# Substitutions in an antibody Fv against a KTSC domain-containing protein

The target was a KTSC domain-containing protein from Thiotrichales.

Target sequence: MQYYQNLSGKSGVSTYAVSDDAILVEFRSGATYLYTEAQVGKANFSAMQALAKQGKGLSSFIARQVRKTFMKKFV

Starting Fv: VH: QVQLVQSGAEVKKPGASVKVSCKASGYNFTNSFINWVRQATGQGLEWMGGMDPNNGDKGYAQKFQGRVTMTTNTAISTAYMELSSLRSEDTAVYYCVRLDLNTTGPLLSRVYDPWGQGTLVTVSS VL: QSVLTQPPSASGTPGQRVTISCSGSSSNIGRGSVSWYQQLPGTAPKLLIYSNNKRLSGVPDRFSGSKSGTSASLAIGGLQSEDEADYYCAANLPENIMGLVFGGGTRLTVL

Structure prediction before any mutation:
């Protein structure tokens, strides 16, 4: 995992880890979600990777475009 | 110590079914995926499918779709693989394998470790 | 008819360096990560290398992996008699996070 920069200062995302076809997102609540390219589609996945690395917009993108399309939730 | 221990060898006739168990210990069973891989005698490894014990989601290799059922009992940290309509070509050692997601670095890694000891299923007439 | 192609056999003498190739395509090795497994006779496979080049804890550093384009390689330096085994490469499937495609395996003989 690496720290999300949170350039807006208001994101609920804490950390993330990426691979070519999956991204793991940990929220400040402690909830962690696995998203896969197969589940969210190529365009959405590419956007998630870019937003994670940029440190801005990932949480809102997930809420608007991806919301319930995770592969696995970790508690 | 993380460990997967499988049920013993089985001998079946063509057309029967077999159910192999895999008991996990040493980790939180619902935080990893469980996969099944088989190896026919003198042959290579073949992924059959896997599942998420937390929510029951499954993914089967196309070759086994319709003949394989993967289930878990989370109360006893045990996974099951059932293969139906057995043929002689199904004679193989069947392995369960934990897929764990390693996040200690900046990249997400898939770690297929450990493997169970294997269960020989012999299908003969 | 394995998805990934490995030479069926390899050999070397103690102390030599041996490499085992693994050839795939843009739909597997080109997009995903490669892992390598050692199978000693009569035993379950053991993970050696994951994420192309990372050794599992406890694996000797004479084992190393690499990936370039649609191909991968396992190198075994300082070859020892206990390295005689079958070696399998595998790649993640892009359509399923749990899925693997395997190479046909390479039987390594230590002469």
């Amino acid at each position: 995992m690496q720290y999300y920069q949170n350039l807006s200062g208001k994101s609920g995302v804490s950390t993330y880890a990426v691979s070519d076809d999956a991204i793991l997102v940990e929220f400040r609540s402690g909830a962690t979600y696995l998203y896969t390219e197969a589940q969210v589609g190529k365009a959405n996945f590419s956007a998630m990777q870019a937003l994670a690395k940029q440190g801005k917009g990932l949480s809102s993108f997930i809420a608007r475009q991806v919301r319930k399309t995770f592969m696995k939730k970790f508690v | 110590q993380v460990q997967l221990v499988q049920s013993g060898a089985e001998v079946k006739k063509p057309g029967a079914s077999v159910k192999v168990s895999c008991k996990a210990s040493g980790y939180n069973f619902t935080n990893s995926f469980i996969n099944w891989v088989r190896q026919a005698t003198g042959q290579g490894l073949e992924w059959m499918g896997g599942m998420d014990p937390n929510n029951g989601d499954k993914g089967y290799a196309q070759k086994f779709q319709g003949r394989v059922t993967m289930t878990t009992n989370t109360a006893i940290s045990t996974a099951y693989m059932e293969l139906s309509s057995l043929r002689s070509e199904d004679t193989a050692v069947y392995y369960c394998v934990r897929l764990d997601l390693n996040t200690t670095g900046p990249l997400l890694s898939r770690v297929y470790d450990p493997w169970g000891q294997g269960t020989l299923v012999t299908v003969s007439s | 008819q394995s998805v990934l192609t490995q030479p069926p056999s390899a050999s070397g003498t103690p102390g030599q360096r041996v490499t085992i190739s693994c050839s795939g395509s843009s739909s597997n090795i080109g997009r995903g990560s490669v892992s390598w497994y050692q199978q000693l006779p009569g035993t379950a496979p053991k993970l050696l290398i994951y994420s192309n080049n990372k050794r599992l804890s406890g694996v000797p550093d004479r084992f190393s992996g690499s990936k370039s384009g649609t191909s991968a390689s396992l190198a075994i330096g300082g070859l020892q008699s206990e390295d005689e085994a079958d070696y399998y490469c595998a790649a993640n499937l892009p359509e399923n996070i749990m899925g693997l495609v395997f190479g046909g395996g390479t039987r390594l003989t230590v002469l």

All structures and binding effects described here were computed, not measured.

## L:Arg31→Ser

With L:Arg31→Ser in place, predicted binding was weaker than for the starting design, which remained the current lead. (H: and L: mark the binder's heavy and light chains, each numbered sequentially; target residues have no prefix.) In CDR-L1, L:Arg31 had formed a salt bridge with Glu37. The variant could not be placed reliably, but a short, neutral serine cannot supply that charge pair.

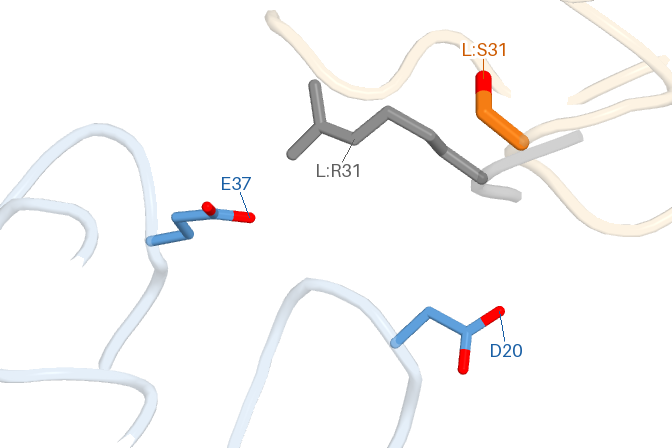
L:Arg31→Ser with Asp20 and Glu37; close-ups show the old side chain in gray, the new in orange and target residues in blue. These views use one predicted model apiece and draw its polar contacts as dashes; the description keeps to bonds found in a majority of the models.

## H:Leu108→Met/L:Arg31→Glu

It would seem that H:Leu108→Met/L:Arg31→Glu left computed affinity lower. H:Leu108 in CDR-H3 had rested against Ala17, Ala22 and Leu24, its backbone hydrogen-bonded to that of Val18. No dependable complex emerged. Glutamate may have repelled Glu37, although either substitution could have been responsible.

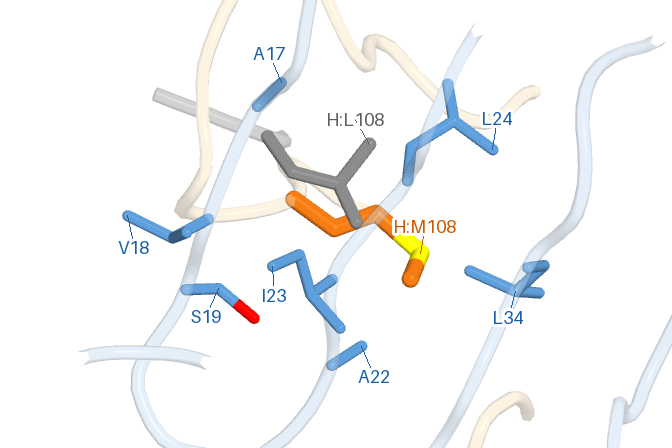
H:Leu108→Met, overlaid on the earlier pose, with Ala17, Val18, Ala22, Leu24 and Leu34.

## H:Asp52→Asn

The H:Asp52→Asn variant's modelled grip was looser than before. H:Asp52 in CDR-H2 had lain against Lys72 in a salt bridge. The new arrangement was uncertain, but asparagine keeps aspartate's size, which suggested that the charge mattered.

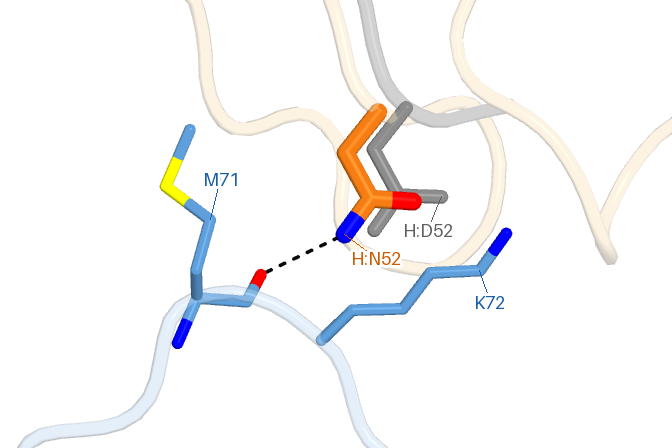
H:Asp52→Asn with Met71 and Lys72.

## H:Asp57→Gln/H:Thr103→Tyr

With H:Asp57→Gln/H:Thr103→Tyr, predicted binding was stronger, and this variant became the current lead. In CDR-H2, H:Gln57 brushed Gln39, Phe70 and Met71, where aspartate had grazed only Met71. In CDR-H3, H:Tyr103 kept threonine's packing against Met1 and Leu24 but not its backbone hydrogen bond to Met1. Elsewhere, H:Asn55 gained a hydrogen bond to the Met71 backbone, and H:Pro106 lost its bond to Gln2. These mixed changes singled out neither substitution.

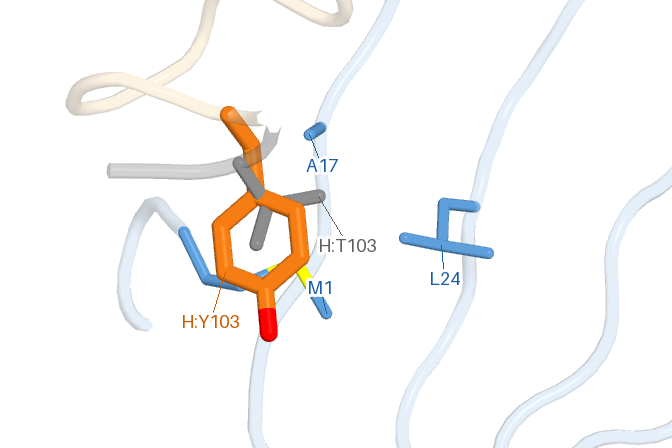
H:Thr103→Tyr with Met1, Ala17 and Leu24.

## H:Asn55→Asp/H:Gly105→Ala

H:Asn55→Asp/H:Gly105→Ala appeared to leave computed affinity far below that of the current lead. H:Asn55 in CDR-H2 had bonded to the backbone of Met71, and H:Gly105 in CDR-H3 to that of Met1 and Gln2. The variant's position was unresolved. Aspartate's side chain cannot donate a hydrogen bond, and alanine's methyl group may have crowded a close backbone approach.

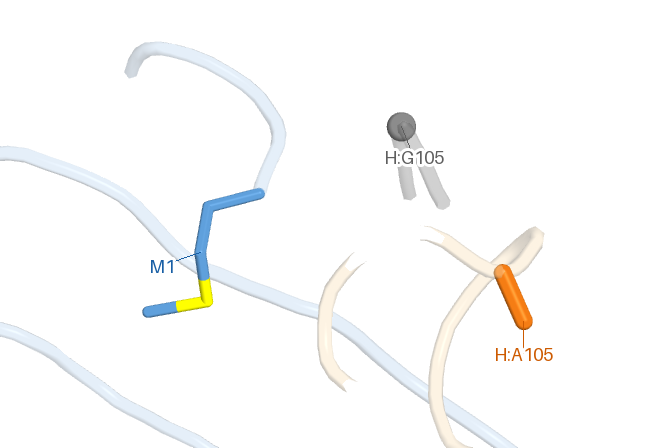
H:Gly105→Ala, overlaid on the earlier pose, with Met1.

## H:Ser32→Tyr/H:Gln57→Leu

The H:Ser32→Tyr/H:Gln57→Leu variant's predicted grip was much looser. H:Ser32 in CDR-H1 had only skimmed Lys72, and the contacts of H:Gln57 were similarly light. With no trustworthy model of the new complex, these contacts did not explain so large a loss.

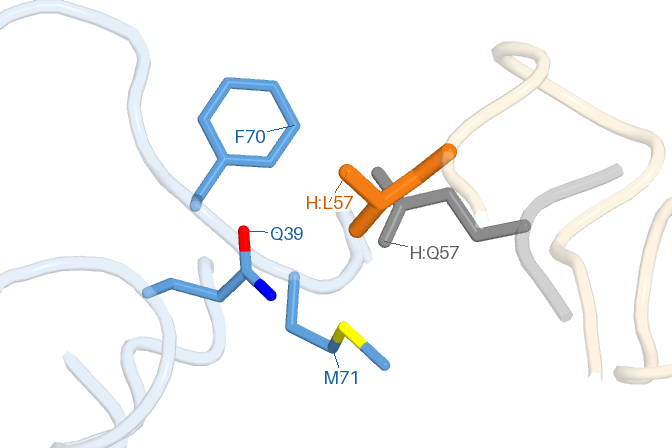
H:Gln57→Leu with Gln39, Phe70 and Met71.

## H:Ser32→Leu/H:Leu101→Val

With H:Ser32→Leu/H:Leu101→Val in place, modelled binding was far weaker than for the current lead. H:Leu101 in CDR-H3 had leaned on Leu34. The shorter valine may have failed to reach it, or H:Leu32 may have been too bulky near Lys72; the structure was too uncertain to tell.

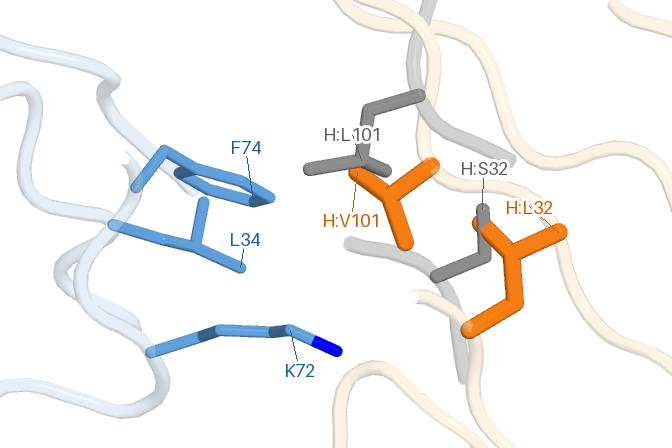
H:Ser32→Leu/H:Leu101→Val with Leu34, Lys72 and Phe74.

## H:Asn55→Gly

It would seem that H:Asn55→Gly left predicted affinity higher, and it was carried forward. Glycine gave up the hydrogen bond to the Met71 backbone and made no lasting contact itself. However, H:Gln57 now packed against Met71 and hydrogen-bonded to Gln39. Removing the side chain plausibly let CDR-H2 settle so that this neighbour could engage.

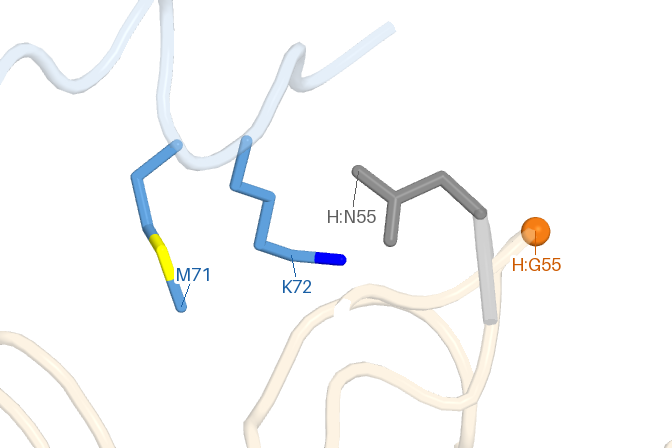
H:Asn55→Gly with Met71 and Lys72.

## H:Tyr103→Thr

The H:Tyr103→Thr variant's computed grip was no tighter or looser than before, so the current lead kept tyrosine. Both residues packed against Met1 and Leu24, and threonine restored the backbone hydrogen bond to Met1, perhaps offsetting its smaller surface.

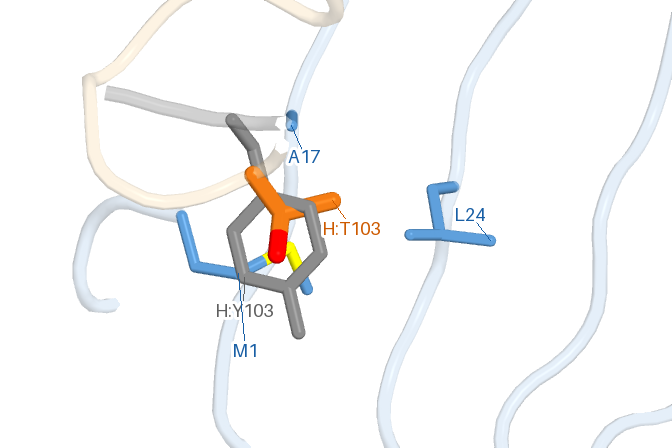
H:Tyr103→Thr with Met1, Ala17 and Leu24.

## H:Asp52→Leu/L:Glu95→Met

With H:Asp52→Leu/L:Glu95→Met, predicted binding was far weaker, and no clear binding mode emerged. L:Glu95 in CDR-L3 had merely grazed Ala38, so losing the salt bridge from H:Asp52 to Lys72 was the likelier cause, though this step did not isolate it.

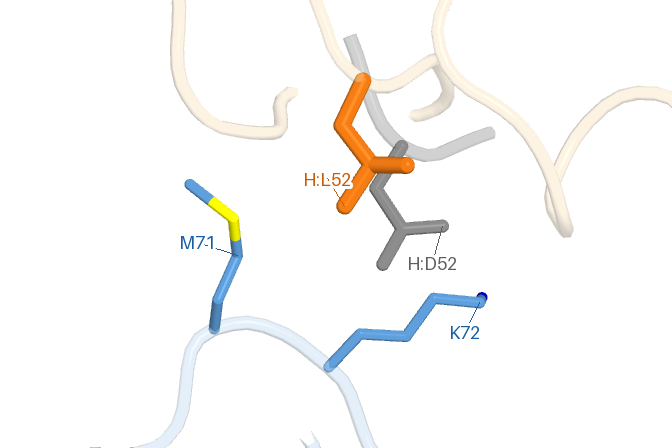
H:Asp52→Leu with Met71 and Lys72.

## H:Asn31→Lys/H:Ser32→Asp

H:Asn31→Lys/H:Ser32→Asp seemed to leave modelled affinity lower. Like their predecessors in CDR-H1, H:Lys31 lightly touched Lys72 and Phe74, and H:Asp32 just reached Lys72. Meanwhile, H:Leu101 lost the packing it had against Phe74 in the current lead, suggesting an indirect effect on CDR-H3.

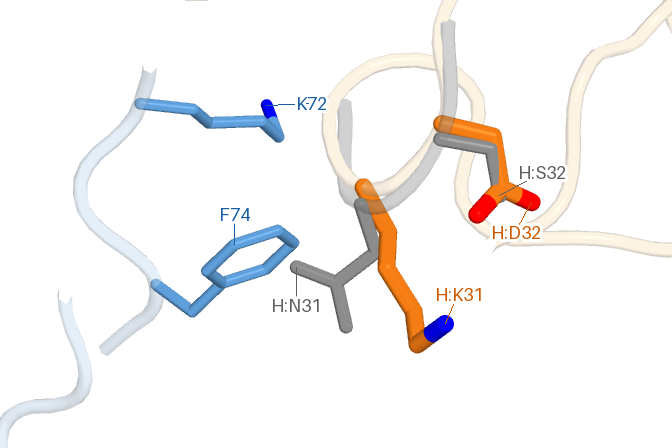
H:Asn31→Lys/H:Ser32→Asp with Lys72 and Phe74.

## H:Leu107→Thr/H:Leu108→Met

The H:Leu107→Thr/H:Leu108→Met variant's predicted grip was looser than before. H:Thr107, like the leucine it replaced, hardly met Ala17 and Val18. H:Leu108 had nestled among Ala17, Val18, Ala22 and Leu24, whereas methionine lay against Leu24 and Leu34. Both this position and H:Pro106 lost their backbone hydrogen bonds to Val18. Branched leucine probably seated the loop better on these hydrophobic strands, although methionine was never tested alone.

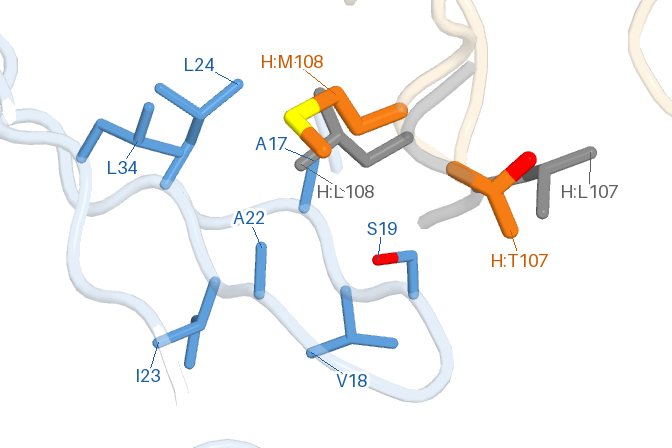
H:Leu107→Thr/H:Leu108→Met with Ala17, Val18, Ala22, Leu24 and Leu34.

## H:Tyr103→Thr/H:Pro106→Gly

With H:Tyr103→Thr/H:Pro106→Gly in place, computed binding was far stronger, making this the current lead. H:Thr103 hydrogen-bonded to the Met1 backbone through its own backbone and its hydroxyl, and its packing moved from Met1 and Leu24 to Met1 and Ala17. H:Gly106 kept the backbone bond to Val18 but shed proline's contact with Gln2. H:Leu108 additionally reached Ile23, while H:Leu101 left Phe74 and H:Gly105 lost its bond to Met1.

Threonine alone had made little difference on the same background, so the gain pointed to glycine, possibly in concert with threonine. Replacing the rigid proline may have let CDR-H3 fit the target more closely.

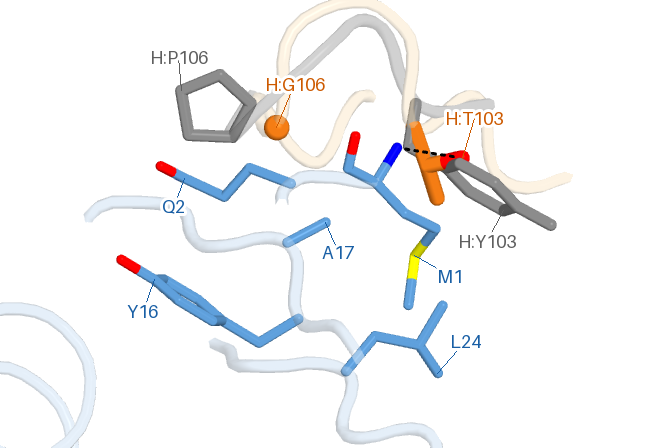
H:Tyr103→Thr/H:Pro106→Gly with Met1, Gln2, Tyr16, Ala17 and Leu24.

## H:Asp52→Ser/H:Thr103→His

It would seem that H:Asp52→Ser/H:Thr103→His left predicted affinity far lower. The new contacts could not be assigned. Serine lacks the charge that had paired with Lys72, and histidine may have disturbed the bonding to Met1.

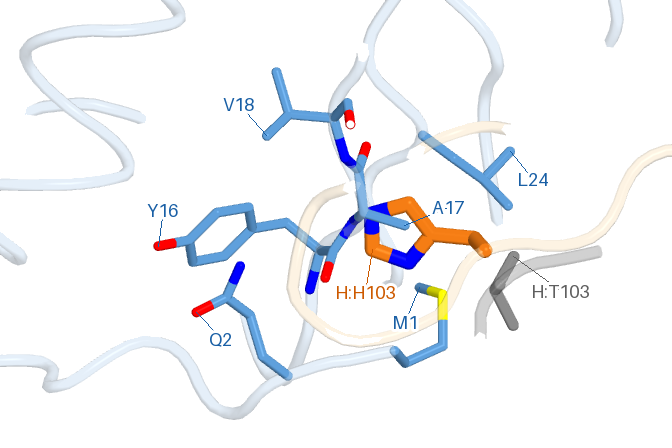
H:Thr103→His, overlaid on the earlier pose, with Met1, Gln2, Ala17 and Leu24.

## H:Phe33→Glu/H:Thr103→Asn

The H:Phe33→Glu/H:Thr103→Asn variant's modelled grip was much looser, and its placement was doubtful. H:Phe33 in CDR-H1 had covered Leu34, Met71 and Lys72, a largely nonpolar surface where burying a carboxylate would probably be costly. Asparagine may also have lost threonine's fit against Met1 and Ala17.

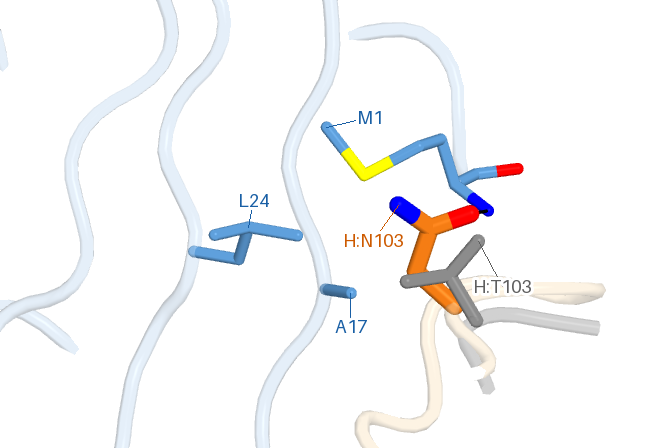
H:Thr103→Asn with Met1, Ala17 and Leu24.

## The resulting design

The best design overall carried H:Asn55→Gly/H:Asp57→Gln/H:Pro106→Gly, with the original H:Thr103 restored. It was predicted to bind far more strongly than the starting Fv, through a confidently modelled interface.

Final Fv: VH: QVQLVQSGAEVKKPGASVKVSCKASGYNFTNSFINWVRQATGQGLEWMGGMDPNGGQKGYAQKFQGRVTMTTNTAISTAYMELSSLRSEDTAVYYCVRLDLNTTGGLLSRVYDPWGQGTLVTVSS VL: QSVLTQPPSASGTPGQRVTISCSGSSSNIGRGSVSWYQQLPGTAPKLLIYSNNKRLSGVPDRFSGSKSGTSASLAIGGLQSEDEADYYCAANLPENIMGLVFGGGTRLTVL

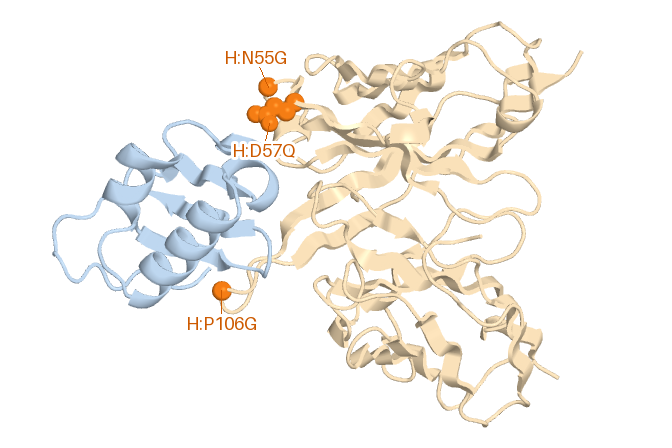
The final complex, with the target in pale blue, the binder in pale orange and H:Asn55→Gly/H:Asp57→Gln/H:Pro106→Gly as orange spheres.

## What the predictions favored

The predictions favored hydrophobic side chains against the target's strands: H:Leu108 on Ala17, Val18 and Ala22 to Leu24, and the aromatic H:Phe33 with H:Leu101 around Leu34. They also favored complementary charges, with H:Asp52 facing Lys72 and L:Arg31 facing Glu37. L:Ile97 against Leu34, Thr36 and Met71, and H:Arg110 paired with Asp21, fitted this pattern but were never varied.

Backbone hydrogen bonding completed the interface, with the small, polar H:Thr103 at Met1, H:Gln57 at Met71, and the CDR-H3 main chain along Val18. H:Gly55 and H:Gly106 appeared to help by letting their neighbours settle.

Removing the charge of H:Asp52 or L:Arg31 was disfavored even in isolation. Paired substitutions argued, less directly, against a charge in place of H:Phe33, methionine for H:Leu108, a shorter side chain at H:Leu101, bulk or charge at H:Ser32, and alanine for H:Gly105.